Q: The target is a bacterial UPF0033 domain-containing protein.

Target sequence: MNGIKPDKVQESVGQACPMPIVHMAKNMRTMSAGQVLEIKADDEGAHADIRSWCEQTGNEFLGEEDAGEYFRYFVRRKA

Starting nanobody, numbered sequentially along the chain: QVQLVESGGGVVQAGGSLRLSCAASGSISGSNIMAWYRQAPGNVRRLVAAIFSNGRVINYEDSVRGRFTISRDNAENTVSLQMNSLKPEDTAIYYCNVYDLDDDSEEVPISWGQGTQVTVSS

Modelled complex:
């Protein structure tokens, strides 16, 4: 994600669904509105799971980026 | 301390249906994820489906998508799995689990019930 600097990085490579979502929810509780969380995950379901969580909670899905062996997901904590 | 009791398993012929139920008792936060897993002989326990406390489905395993439906009843603290068009490869012990999203601990405690056996004969 060009020009996006995450405020926190979540290491979820090797975590199967729903663990990346569980950890994302916990991280968001510690973050301020407008801050960006980067999530690194290789679970095949993470593409859908992270988007679904954002839609449900009102947090903003900014995008994803293929890093080869895993994907980088960027989410902004809602106001 | 959450106790989980799975039920509804049995023996069914291919193409048949079963409805699994899991009753959760004890203290459960308002924000949680309930999930169904299965473990076939010789394999690791794998996620089948997961659902948020507000009833929104998180995901289904690709092999069950369109055949299985996860649902929950928050008044009864119950998660269910409707399994249609069953196949022999669905044979497994099915487990439910609960993840508390309001818990501040870094580690998420995982509680497993005894499971319920599903056997699909051809």
């Amino acid at each position: 994600m060009n020009g996006i600097k995450p405020d926190k990085v979540q290491e979820s490579v090797g975590q199967a669904c729903p663990m990346p979502i569980v950890h994302m929810a916990k991280n968001m509780r510690t973050m301020s509105a407008g801050q960006v969380l980067e999530i690194k995950a290789d679970d095949e379901g993470a593409h859908a799971d992270i988007r679904s969580w954002c839609e449900q909670t009102g947090n903003e899905f900014l995008g994803e980026e293929d890093a080869g062996e895993y994907f980088r997901y960027f989410v902004r904590r809602k106001a | 301390q959450v106790q989980l009791v799975e039920s509804g398993g049995g023996v069914v012929q291919a193409g048949g249906s079963l409805r699994l139920s899991c009753a959760a008792s004890g203290s459960i936060s308002g924000s949680n994820i309930m999930a169904w897993y299965r473990q076939a002989p010789g394999n690791v326990r794998r996620l089948v489906a997961a659902i948020f406390s507000n009833g929104r489905v998180i995901n289904y395993e690709d092999s069950v998508r369109g055949r299985f439906t996860i649902s929950r009843d928050n008044a009864e603290n119950t998660v269910s799995l409707q399994m249609n068009s069953l196949k022999p490869e669905d044979t497994a012990i099915y487990y439910c689990n609960v993840y508390d999203l309001d818990d501040d601990s870094e580690e998420v405690p995982i509680s497993w019930g005894q499971g319920t056996q599903v056997t699909v004969s051809s």

All structures and outcomes here are computed predictions, not binding measurements.

What happens with threonine in place of the binder's Asp103?

A: Predicted affinity is essentially unchanged, so the starting design stays. This CDR3 aspartate makes a backbone hydrogen bond with target Lys26, and threonine also hydrogen-bonds there, while binder Asp102 gains a backbone bond to target Arg29. In this pose, the charge at 103 seems dispensable.

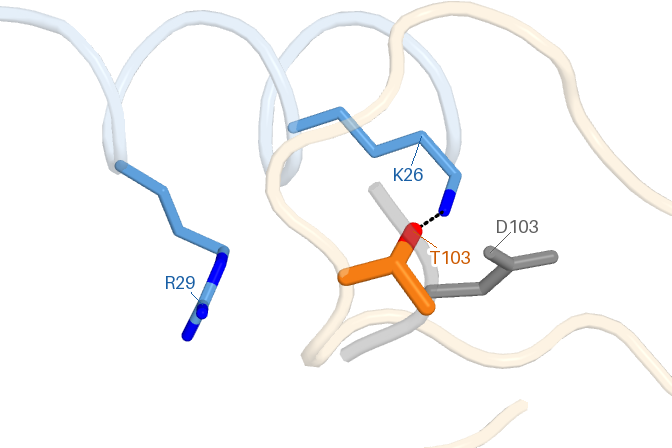
Threonine in place of Asp103 near target Lys26 and Arg29, with the old side chain gray, the new one orange and target residues blue. The close-ups each come from a single predicted structure, whose polar contacts are dashed; the description keeps to bonds found in a majority of the models.

Q: What about threonine in place of Asn54, tryptophan in place of Leu101 and tyrosine in place of Asp102?

A: That mutant comes out behind in the prediction. Originally, Asn54 hydrogen-bonds to target Gln56, Leu101 rests against target Val22 and Ala25, and Asp102 forms a salt bridge with target Arg29. The mutant has no reliable pose, so crowding and lost charge are only possible explanations.

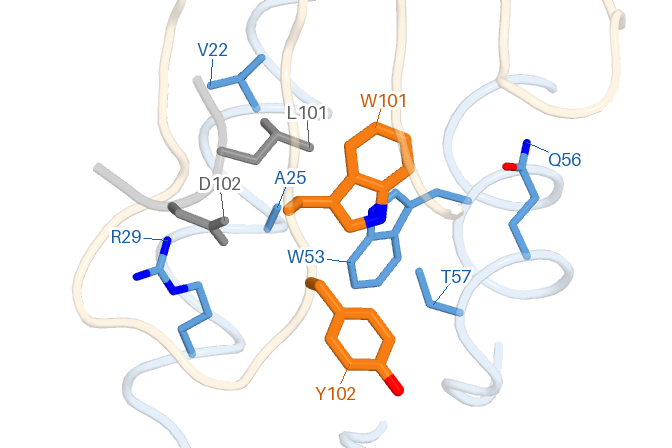
Tryptophan in place of Leu101 and tyrosine in place of Asp102, with target Val22, Ala25 and Arg29.

Q: And glutamine in place of Phe52, with lysine in place of Tyr99?

A: Predicted affinity falls. Phe52 lies against target Ile21, Trp53 and Gln56, and Tyr99 covers target Pro18, Met19 and Val22. The new contacts are uncertain, but polar side chains probably suit these largely nonpolar patches less well than rings do.

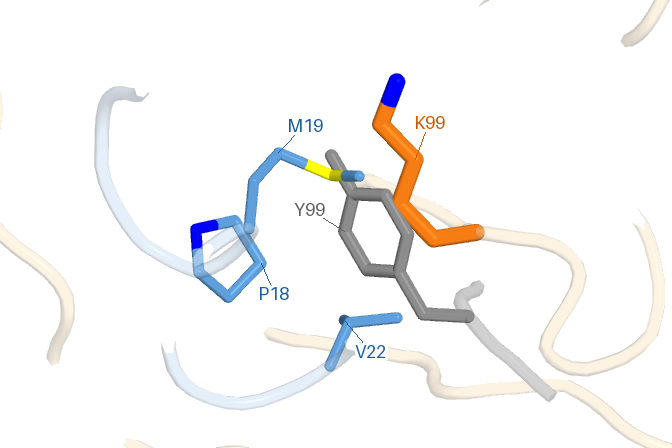
Lysine in place of Tyr99, with target Pro18, Met19 and Val22.

Q: How does tyrosine in place of Ile33 fare, together with tryptophan in place of Phe52?

A: It is a poorer predicted binder than the starting design. Ile33 in CDR1 touches target Pro18, close to the patch under binder Phe52. Both edits add bulk that may not fit, though the mutant cannot be placed with confidence.

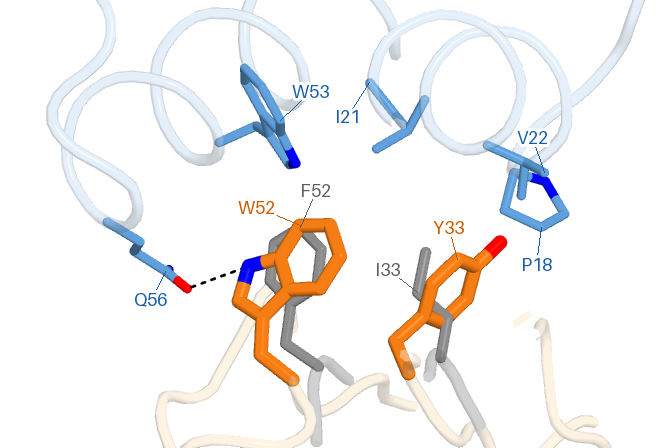
Tryptophan in place of Phe52 and tyrosine in place of Ile33, with target Pro18, Ile21 and Trp53.

Q: What comes of tryptophan in place of Leu101 and glutamate in place of Asp104?

A: The prediction puts this pair behind, without a dependable pose. Glutamate keeps the charge that pairs Asp104 with target Arg29, but reaches further. Both mutants with Trp101 lose ground, hinting that it fits poorly against target Val22 and Ala25, although neither isolates it.

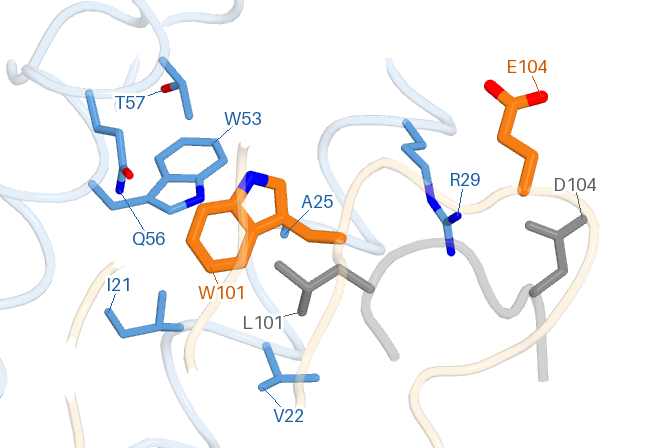
Tryptophan in place of Leu101 and glutamate in place of Asp104, with target Val22, Ala25 and Arg29.

Q: And tryptophan in place of Ile33 alone?

A: Predicted affinity falls, leaving the starting sequence as the best design so far. Isoleucine sits against target Pro18, whereas the mutant finds no convincing arrangement. The space there is probably too small for a double ring.

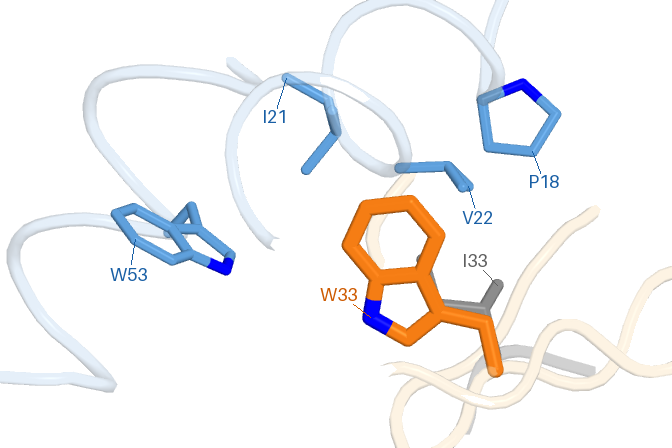
Tryptophan in place of Ile33, with target Pro18, Ile21, Val22 and Trp53.

Q: What does methionine in place of Ile58 do?

A: It comes out ahead in the prediction and is carried forward. This CDR2 isoleucine contacts only target Asp49, while methionine also reaches Cys17, Pro18 and Ile21. A longer, flexible side chain seems to fit this nonpolar patch better. Nearby, binder Ile33 gains target Ile21, and binder Arg56 leaves target Glu55 and Gln56 for Ser52.

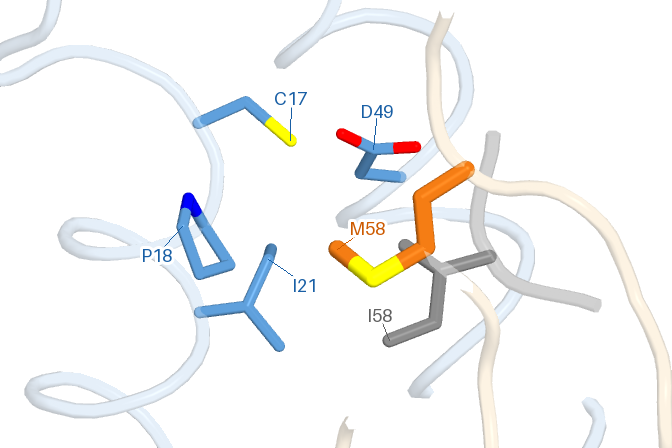
Methionine in place of Ile58, with target Cys17, Pro18, Ile21 and Asp49.

Q: From there, what about valine in place of Ile33 and lysine in place of Arg56?

A: The result is a poorer predicted binder. The shorter valine keeps target Pro18 but loses Ile21. Arg56 has a salt bridge to target Asp49 and a hydrogen bond to target Ser52, whereas lysine only grazes target Gln56. Arginine's broad hydrogen-bonding group may matter beyond its charge, but either edit could be responsible.

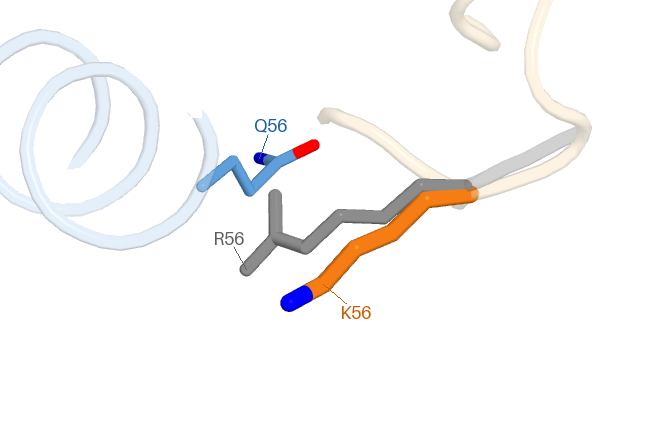
Lysine in place of Arg56 near target Gln56, with the old binder laid onto the new pose.

Q: How about phenylalanine in place of Met58, valine in place of Asp100 and tyrosine in place of Asp104?

A: Predicted affinity falls sharply. A rigid ring may not follow methionine into the patch around target Cys17, and tyrosine cannot keep the salt bridge from Asp104 to target Arg29. Asp100 has only marginal contact with target Lys26. With no trustworthy pose, the cause stays open.

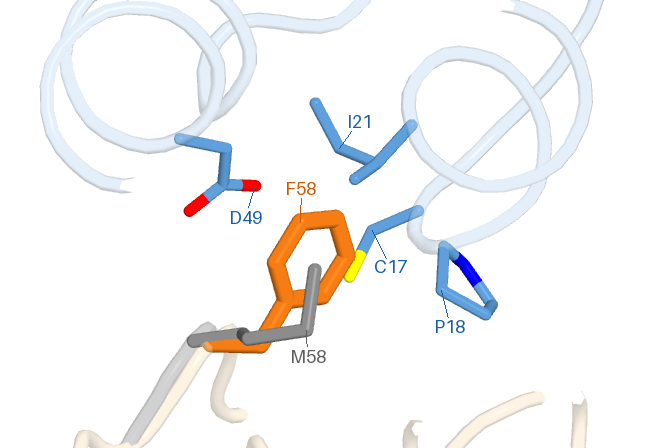
Phenylalanine in place of Met58, laid onto the earlier design's pose, with target Cys17, Pro18, Ile21 and Asp49.

Q: And tyrosine in place of the binder's Asn59?

A: This comes out behind the best design so far in the prediction. The CDR2 asparagine lies against Cys17 in a target loop. Tyrosine may be too large there, but its placement is unresolved.

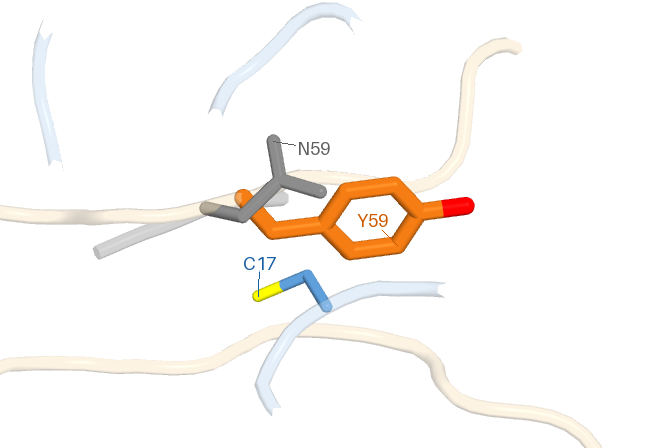
Tyrosine in place of binder Asn59, with target Cys17.

Q: What follows from methionine in place of Ala50, asparagine in place of Tyr99 and glutamate in place of Ser105?

A: Predicted affinity falls, and no clear pose emerges. Ala50 and Ser105 merely brush target Cys17 and Lys26, respectively, while Tyr99 covers target Pro18, Met19 and Val22. Losing that ring is a plausible cost, though the other edits could contribute.

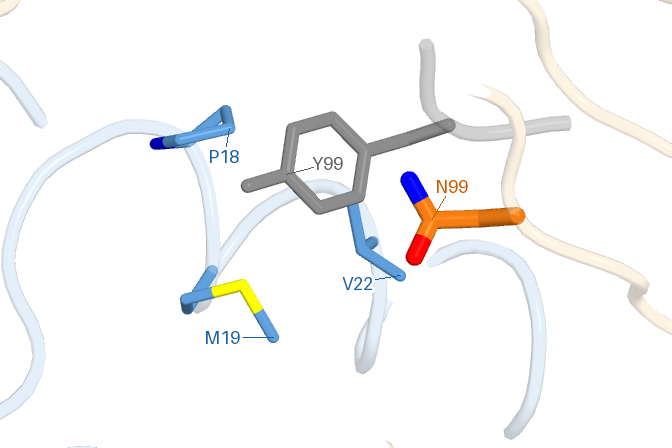
Asparagine in place of Tyr99, with target Pro18, Met19 and Val22.

Q: What about isoleucine in place of Ser31 and serine in place of Asp103?

A: Predicted affinity rises, and both edits join the best design so far. Ser31 in CDR1 hardly reaches target Gln56, whereas isoleucine settles against target Thr57. At 103, the backbone hydrogen bond moves from target Lys26 to Arg29. The added nonpolar contact may help, but the two effects cannot be separated.

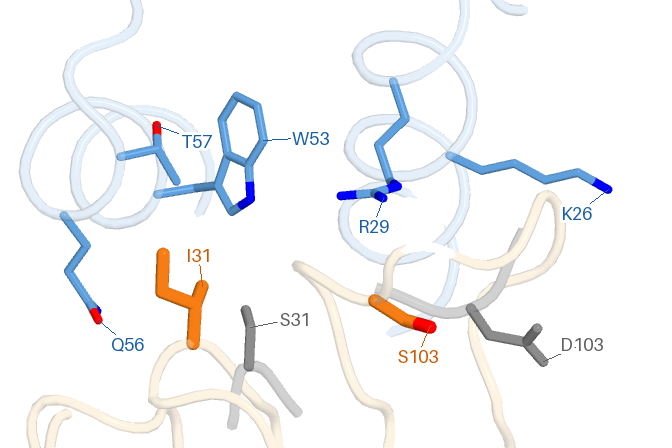
Isoleucine in place of Ser31 and serine in place of Asp103, with target Lys26, Arg29, Gln56 and Thr57.

Q: And serine in place of Asn54, histidine in place of Met58 and aspartate in place of Ser103?

A: This is a better predicted binder, so all three are carried forward. The restored Asp103 sits differently than at the start: it forms salt bridges with target Arg77 and Lys78, hydrogen-bonds to target Asn59 and touches target Met28 and Trp53. Binder Asp100 also gains a salt bridge to target Arg29.

His58 hydrogen-bonds to target Asp49 and contacts Cys17 and Gly45, giving up Pro18 and Ile21, while Ser54 largely withdraws from target Gln56. Better charge pairing along CDR3 may explain the gain, though no single edit can be credited.

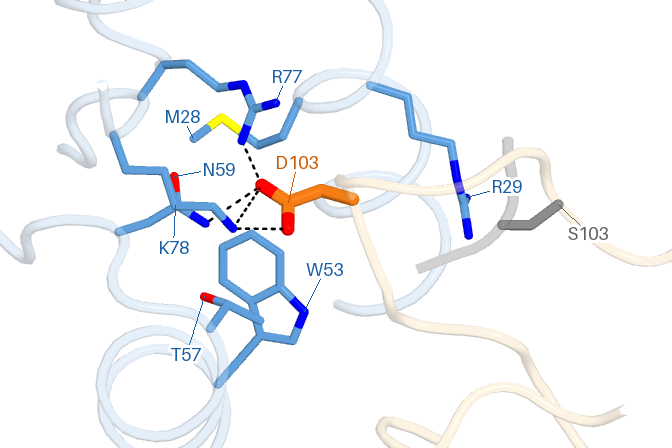
Aspartate in place of Ser103 near target Met28, Trp53, Asn59, Arg77 and Lys78, with the old binder laid onto the new pose.

Q: What happens with leucine in place of Ile31 and aspartate in place of Glu107?

A: The mutant comes out far behind in the prediction. Leucine keeps target Gln56 but loses Thr57. Glu107 lies against target Lys26 and Arg29, forming a salt bridge with the lysine, which the shorter aspartate scarcely reaches. Binder Asp100 also loses its bridge to Arg29. Both edits preserve chemical character, so shape and reach appear to matter.

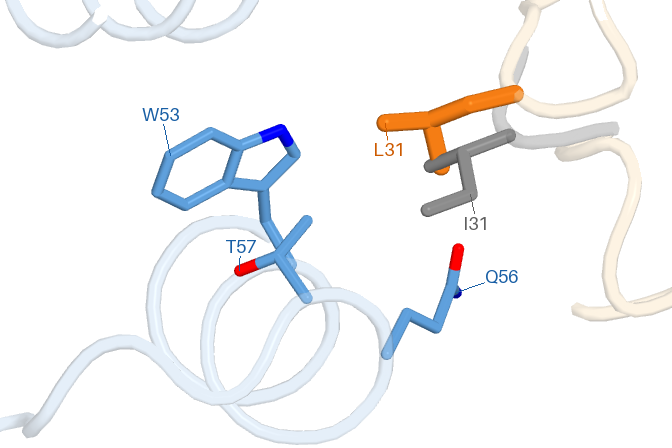
Leucine in place of Ile31, with target Trp53, Gln56 and Thr57.

Q: How about aspartate in place of Ser54 and methionine in place of His58?

A: Predicted affinity rises, making this the best design so far. Asp54 only skims target Ser52 and Gln56. Methionine gives up the hydrogen bond to target Asp49 but still touches it and Cys17. Meanwhile, binder Ile33 regains target Ile21, and binder Phe52 trades target Asp49 for Ser52 and Trp53. The edited residues' own contacts do not explain the gain, which may come from those neighbors.

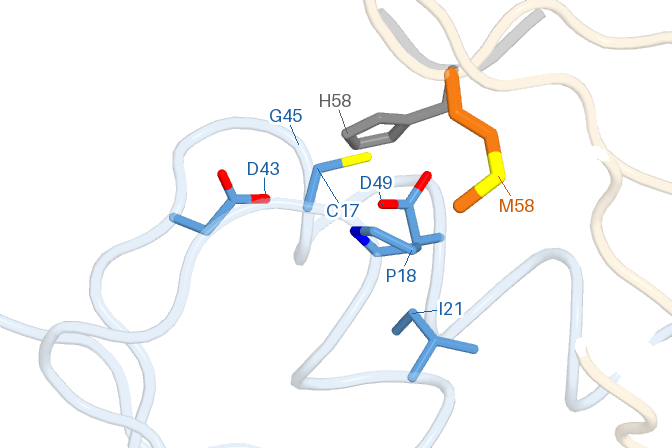
Methionine in place of His58, with target Cys17, Pro18, Ile21, Gly45 and Asp49.

Q: And tyrosine in place of Met58, with glutamate in place of Asp104?

A: That gives a much poorer predicted binder. Tyrosine touches target Cys17 and hydrogen-bonds to Asp49, but binder Ile33, Leu47 and Phe52 lose target Ile21, Cys17 and Ser52, respectively. Asp104 pairs with both target Arg77 and Lys78, while glutamate keeps only Lys78. The new hydrogen bond apparently cannot offset these losses.

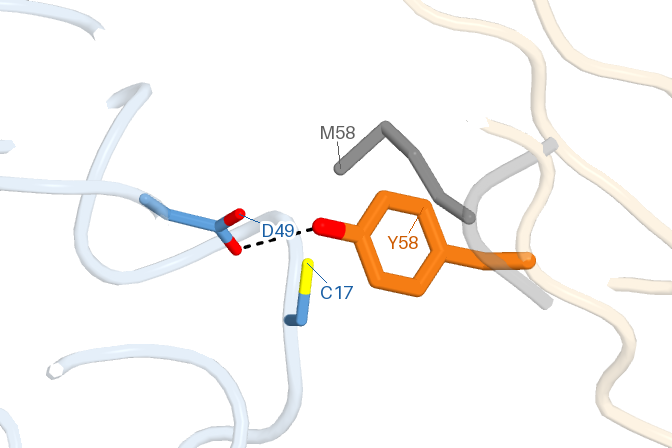
Tyrosine in place of Met58 near target Cys17 and Asp49, with the old binder laid onto the new pose.

Q: Which design is best overall?

A: The one with isoleucine in place of Ser31, aspartate in place of Asn54 and methionine in place of Ile58. It comes out far ahead of the starting design in the prediction, with a confidently modelled interface.

Final sequence: QVQLVESGGGVVQAGGSLRLSCAASGSISGINIMAWYRQAPGNVRRLVAAIFSDGRVMNYEDSVRGRFTISRDNAENTVSLQMNSLKPEDTAIYYCNVYDLDDDSEEVPISWGQGTQVTVSS

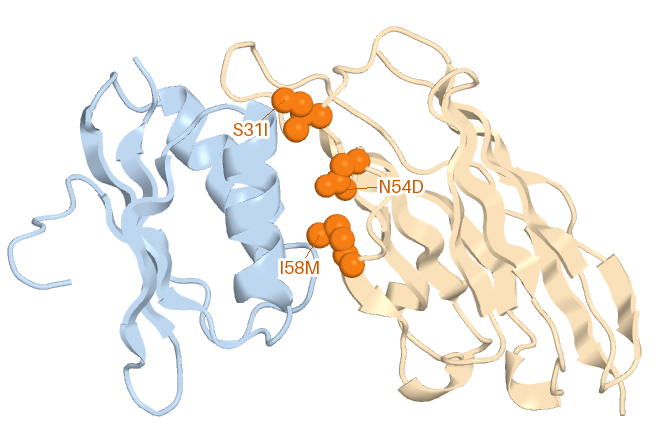
The final complex, with the target pale blue, the binder pale orange and side chains that differ from the start as orange spheres.

Q: What does this target want from a binder?

A: The predictions favor a closely fitted nonpolar center. Binder Ile33, Tyr99 and Leu101 cover the target surface around Pro18, Ile21 and Val22, while binder Phe52 and Ile31 meet the helix carrying target Trp53, Gln56 and Thr57. Flexible methionine suits position 58, beside target Cys17, and is the only edit that raises predicted affinity in isolation.

Around that center, they favor complementary charges with suitable reach: binder Arg56 against target Asp49, and an acidic CDR3, with Asp100 facing target Arg29, Asp103 and Asp104 facing target Arg77 and Lys78, and Glu107 facing target Lys26.

They disfavor tryptophan at binder position 33 and tyrosine at 59. Less certainly, because the edits come in combination, they argue against phenylalanine or tyrosine at 58, tryptophan at 101, polar replacements for the rings at 52 and 99, and even conservative swaps of Ile31, Ile33, Arg56, Asp104 or Glu107.